# Binder mutations at the interface with a Vibrio secretion protein

The target is a secretion protein from Vibrio.

Target sequence: MFKKILICLLPAMLTACSSTQQAWQQQDSKEAIYQKTNNHAQLVTLYKQQLQQSDDAQVREKLAQSYLSLGDAESALFYIKPLTNKSAASVDTLLIQAQAYGELAQYPAAINSAKAALTLEETNAEAENLLGTYYGYNYQYDLARRYFERSREHFFDGVTVNNNLAVLDIAEGQYKQAIQRLLPLYKNGQADEQVMANLTLSMAKEGQYEFVKQVLSEKYSNHQIDNIYRALRGYDPLKAKQKKRALTEVSRES

Starting binder sequence: MGYFKPEFLKKILNKIIKNFLKYLEKRRKERKKYGGDDDDDEYDEYESKEYKKFFNEFAEFLE

Modelled complex:
Amino acid sequence: MFKKILICLLPAMLTACSSTQQAWQQQDSKEAIYQKTNNHAQLVTLYKQQLQQSDDAQVREKLAQSYLSLGDAESALFYIKPLTNKSAASVDTLLIQAQAYGELAQYPAAINSAKAALTLEETNAEAENLLGTYYGYNYQYDLARRYFERSREHFFDGVTVNNNLAVLDIAEGQYKQAIQRLLPLYKNGQADEQVMANLTLSMAKEGQYEFVKQVLSEKYSNHQIDNIYRALRGYDPLKAKQKKRALTEVSRES
Amino acid sequence: MGYFKPEFLKKILNKIIKNFLKYLEKRRKERKKYGGDDDDDEYDEYESKEYKKFFNEFAEFLE
């Protein structure tokens, strides 16, 4: 009796384990494909199906991250809310929350979430870079610089941090300093489109016509480059006034 | 990947445009008060149009 019951149960347990393992492998295969192809809409569908079967904190975090990648910060906040209502929210949950508030332009809330992440992990470079951006959006430029510098000290991506610091330099009219940060990135082949745009703007503001011409020559004619340069260089009212005075003085001397 | 959004830099550029337009209006008022000539108004208007045109082109480049 006992041996027959054990023998009958063993095949049933093996069949159940095999079916579960096959379903688990199919879910992991779909997830990997959608992640590799950046198919965030299908990741949302997949993770919502998983949550209907079992409420899992990591699945909620992945779902919220997928919603952020789609630009839907409100849904991201909705799905991590149960994780943040408890006193032991993870660093990853708090960073997702910060990014969602940042997308909604709720900068005080975004700052609070990123700071809570730093309370749990004091040298989290991602949290420090996020704080830098949120303080910058909130026009608190001194704090923004301090957090970007901390982020770089803790090995955040150097191209990103230097570009963000250069944006703050540009915001404060410190174009020479922006060039000092960005020109090495350009010379080392590390400048993407945003770095190039910020460098080109700063170079124009500093009167570096030949640099602006060189960078824009592949896309624009010489006439277009001259007009773009004048627009970017052009309107500090003080410099425009000084230029007009100089033209008047040349006319008197001739 | 962790950059400021382009909209932030666009806000800074928009402040520059507004300040320039205020400068041109102030200069226009000063010229009328002190008897400036119409040729200066025409030049300032031309610069304003060119400036707006190429700010828009650069804003597209930033995207």

None of these binders has been made or assayed, so all structures and binding effects are computed predictions.

## The binder's N-terminal loop and second helix

In design 1, the binder mutations F4R and D40E together make predicted binding weaker. Binder Phe4 originally sits among target Tyr137, Phe148, Val167 and Leu168, while binder Asp40 forms a salt bridge with target Lys244. The variant has no reliable pose. Arginine in a greasy pocket seems the likelier problem, since glutamate preserves aspartate's charge.

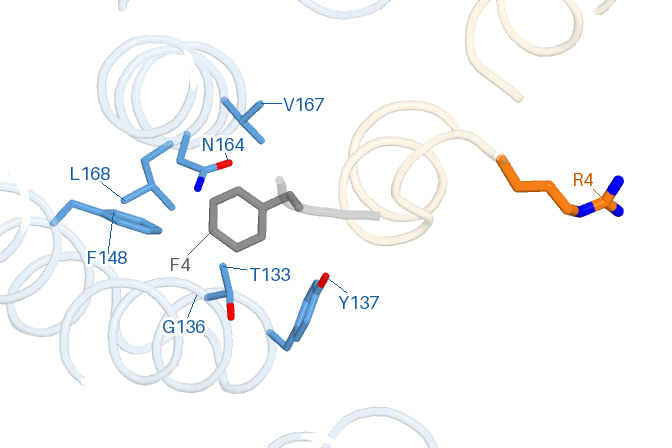
F4R near target Tyr137, Phe148, Val167 and Leu168, with the old side chain gray, the new one orange and target residues blue. Only one of the repeated predictions is pictured each time, with dashes for its possible hydrogen bonds; the description keeps to bonds found in a majority of the models.

Design 2, bearing K15F, Y51E and F61L, is predicted to underperform the working design, still the starting sequence. Beforehand, binder Lys15 grazes target Tyr139, binder Tyr51 rests on target Ala231 and Gly234, and binder Phe61 on target Ala197 and Leu216. Removing these rings may cost packing, but the new placement is too uncertain to tell.

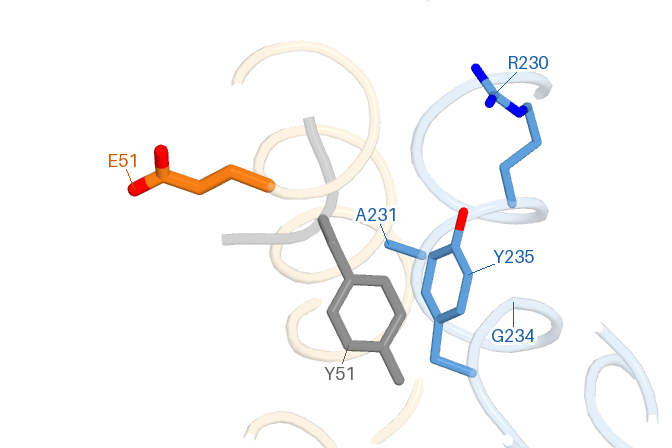
Y51E beside target Arg230, Ala231, Gly234 and Tyr235.

The sequence containing E50Q and F58W, design 3, binds more tightly in the prediction and becomes the working design. Binder position 50 stays peripheral, near target Asn227. Binder Trp58 keeps phenylalanine's contacts with target Leu201 and Leu232 and also reaches Ala197 and Thr200. The larger ring plausibly fills this hydrophobic patch better, though neither mutation is examined alone.

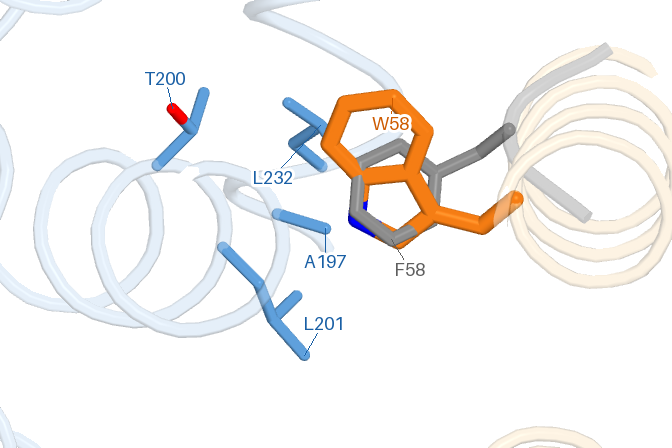
F58W among target Ala197, Thr200, Leu201 and Leu232.

With Y3T, L9S and I16V in design 4, modelled binding appears greatly diminished. In the working design, binder Tyr3 lies against target Thr160, Asn163 and Gln194 and hydrogen-bonds to Asp192. Binder Leu9 meets target Val167 and Gln194, and binder Ile16 brushes target Lys205. All three side chains shrink, which may reduce packing, but no dependable pose emerges.

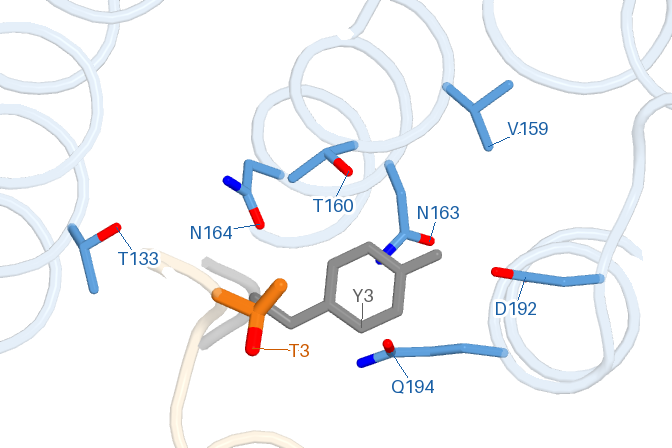
Y3T near target Thr160, Asn163, Asp192 and Gln194.

## The surfaces around target Asn227 and Ala171

Predicted affinity for design 5, with F54D alone, is greatly improved, and the mutation is carried forward. Binder Phe54 lies on target Ala231 and Leu232, whereas Asp54 meets target Gln224 and Asn227 and hydrogen-bonds to the latter. A short carboxylate appears to suit these amide side chains. Packing also shifts elsewhere, with binder Ile16 reaching target Leu201, binder Phe20 reaching target Arg230, and binder Tyr51 trading target Ala231 for Asn227.

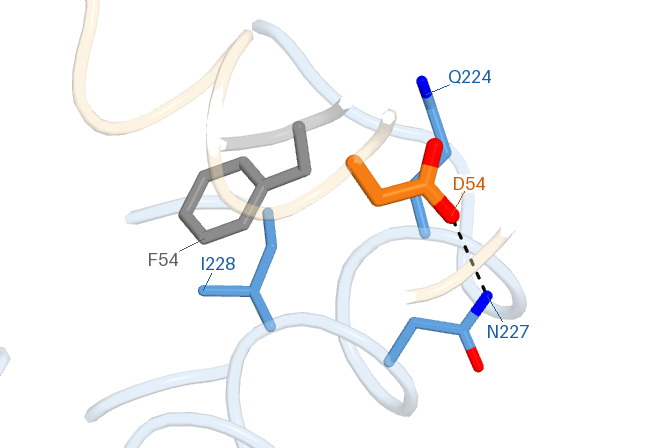
F54D beside target Gln224, Asn227 and Ile228.

For I12V in design 6, the computed binding verdict is strongly unfavorable. Isoleucine at this position in the binder's first helix touches target Ala171, while valine makes no lasting contact. Although only a methylene group is removed, its reach seems necessary opposite so small a target side chain.

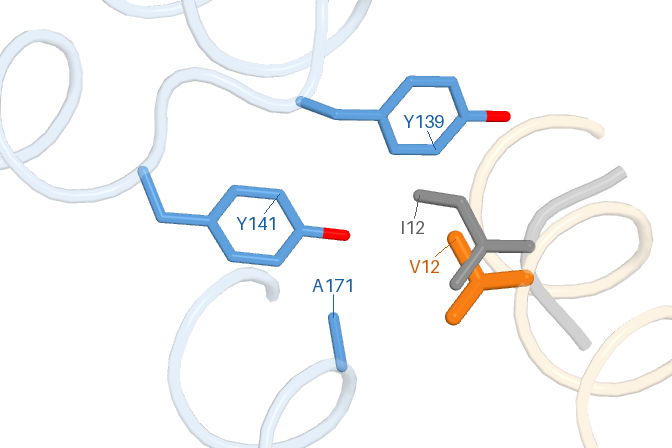
I12V near target Tyr139, Tyr141 and Ala171.

In design 7, G2K, F20A and L62F make predicted binding much weaker. Beforehand, the backbone of binder Gly2 hydrogen-bonds to target Asn129 and Asn164, binder Phe20 covers target Arg230, Ala231, Gly234 and Tyr235, and binder Leu62 has no regular partner. Losing the broad phenylalanine contact is a plausible cause, although the variant cannot be placed with confidence.

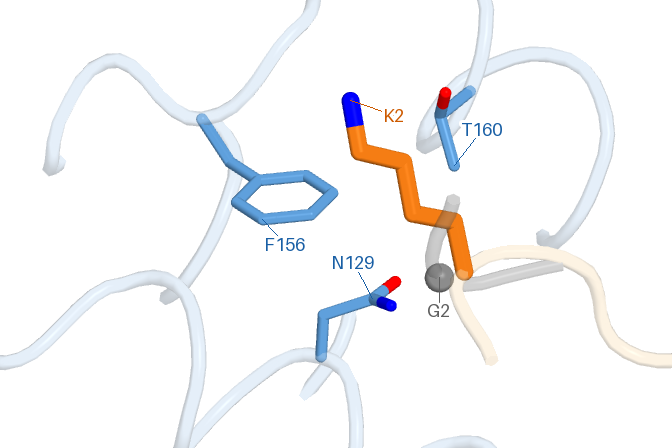
G2K near target Asn129, Phe156 and Thr160.

Design 8, bearing F55T, is predicted to fall far short of the working design. Phe55, in the binder's second helix, presses against target Ala231 and Leu232, but threonine only skims Ala231. This nonpolar patch apparently needs more hydrophobic bulk than threonine offers.

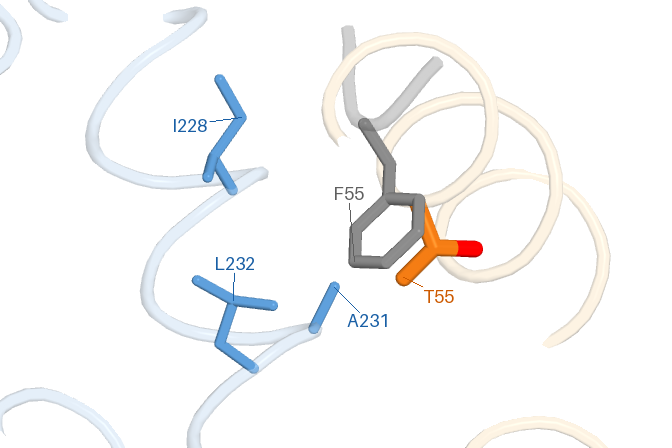
F55T beside target Ile228, Ala231 and Leu232.

The sequence containing E30K and E57P, design 9, is expected to bind far more loosely. Binder Glu30 has no consistent target contact at this stage, whereas binder Glu57 leans on target Tyr220 and hydrogen-bonds to Gln224. Proline cannot supply that side-chain bond and may distort the second helix. The pose is unresolved, and the charge reversal could also contribute.

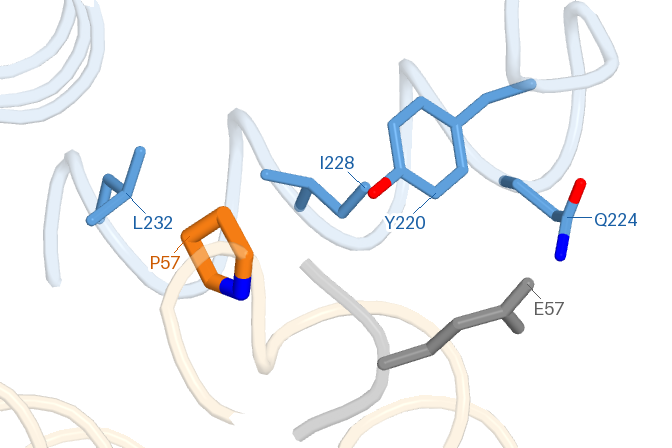
E57P near target Tyr220, Gln224, Ile228 and Leu232.

## The target surface from Ala197 to Asp236

In the presence of Y23E and L62F, modelled binding of design 10 appears essentially unaffected, and the working design is retained. Binder Glu23 still touches target Tyr235 but lacks tyrosine's hydrogen bond to the target Asp236 backbone. Binder Phe62 gains target Ala197 as binder Trp58 loses it. Gains and losses may cancel, and the tolerance of L62F here points toward the other mutations in design 7.

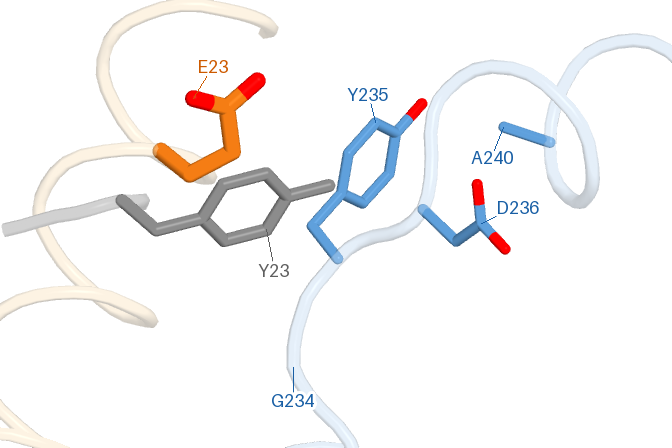
Y23E beside target Gly234, Tyr235, Asp236 and Ala240.

Predicted affinity for design 11, with L13A and I16V, is severely compromised. Both positions in the binder's first helix face target Leu201, which Leu13 touches lightly and Ile16 more firmly. Shortening both may leave that leucine poorly covered, though no trustworthy pose confirms this. I16V also occurs in design 4, but never alone.

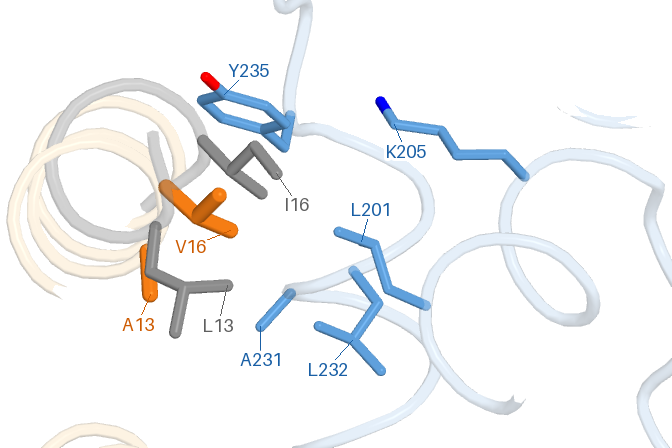
I16V and L13A near target Leu201, Lys205 and Leu232.

Looking at Y51F in design 12, the predicted effect on binding is strongly unfavorable. Both rings lie against target Asn227 and Arg230, and binder Glu47 even gains a salt bridge to Arg230. The tyrosine hydroxyl may suit these polar surroundings, but the contacts do not explain the loss.

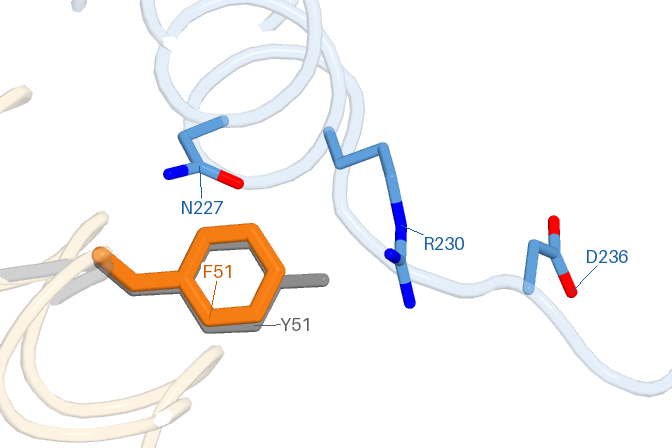
Y51F beside target Asn227, Arg230 and Asp236.

In design 13, D54Y and W58F make computed binding much weaker. Binder Tyr54 stays against target Gln224 and Asn227 but lacks aspartate's hydrogen bond. Binder Phe58 touches target Leu201 but gives up tryptophan's contacts with Leu216, Tyr220 and Ile228, and binder Glu57 loses its bond to target Gln224. The result agrees with designs 3 and 5, without separating the two mutations.

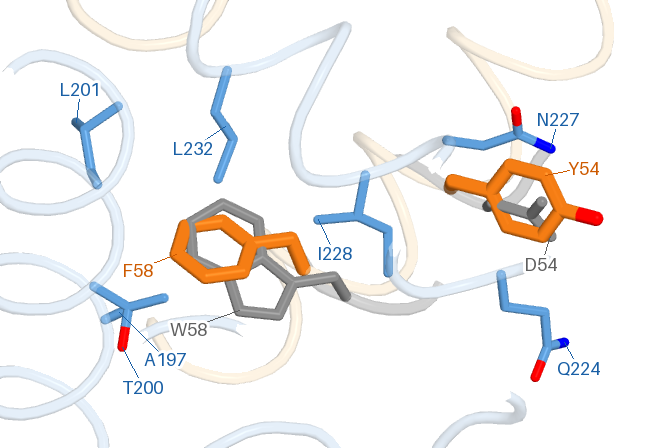
W58F and D54Y among target Ala197, Leu201, Gln224, Asn227 and Leu232.

Design 14, bearing I17E, is predicted to perform far below the working design. Binder Ile17 only grazes target Ala231, and the glutamate variant has no convincing pose. So light a contact explains little, but a charge here might disturb packing between the binder's helices.

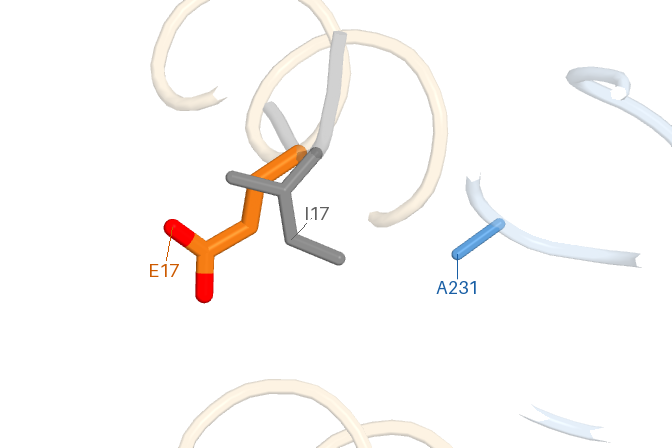
I17E near target Ala231.

## The region around target Gln194 and Ala197

The sequence containing L9Q, R27D and F61M, design 15, is predicted to bind more tightly and becomes the working design. Where binder Leu9 simply touches target Gln194, Gln9 hydrogen-bonds to Gln194 and Asn198 and packs against Val167. Its length may allow bonds beyond the reach of the serine in design 4.

Binder Asp27 gives up arginine's salt bridge with target Asp236 but removes a positive charge beside target Lys239. Binder Met61 keeps target Ala197 and exchanges Gln194 for Glu193 and Met196, while the binder Leu62 backbone gains a hydrogen bond to target Gln194. Any of the three mutations could contribute.

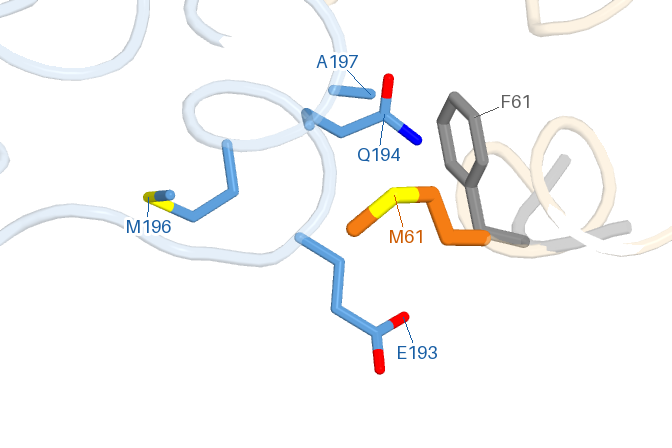
F61M beside target Glu193, Gln194, Met196 and Ala197.

With G2K, L13A and W58Y in design 16, modelled binding appears diminished. Binder Lys2 preserves glycine's backbone bonds and adds a salt bridge to target Glu126, while binder Ala13 loses leucine's light contact with target Leu201. Binder Tyr58 hydrogen-bonds to the target Ala197 backbone but no longer reaches Leu216 or Tyr220. The lost packing may outweigh the added polar contacts.

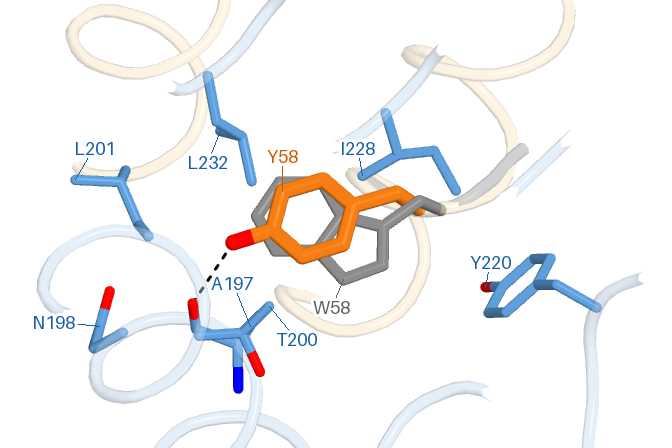
W58Y among target Ala197, Thr200, Tyr220, Ile228 and Leu232.

## The complete interface

Design 15 is the best overall, carrying L9Q, R27D, E50Q, F54D, F58W and F61M. Its interface is modelled with confidence, and its predicted binding is far stronger than that of the starting binder.

Final binder sequence: MGYFKPEFQKKILNKIIKNFLKYLEKDRKERKKYGGDDDDDEYDEYESKQYKKDFNEWAEMLE

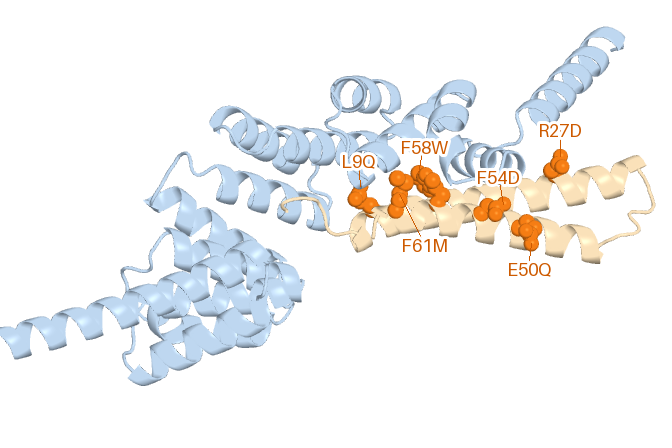
The final complex, with the target pale blue, the binder pale orange and side chains that differ from the start as orange spheres.

The predictions favor hydrophobic bulk on the target's nonpolar patches. Single mutations support binder Ile12 opposite target Ala171, Phe55 against target Ala231 and Leu232, and Ile17 near target Ala231. Combined mutations suggest keeping binder Tyr3 and Phe4 in the N-terminal loop, Ile16 and Phe20 on the first helix, and Trp58 spanning target Ala197 to Leu232.

Beside the target's amide side chains, the predictions favor polar partners, most clearly binder Asp54 at target Gln224 and Asn227, along with tyrosine over phenylalanine at binder position 51. Binder Gln9 at target Gln194 and Asn198, and Glu57 at target Gln224, fit this pattern on less direct evidence. The changes predicted to be worth avoiding are shortened hydrophobic contacts, an aromatic ring at binder position 54, a charge at 17 and probably at 4, and probably proline at 57.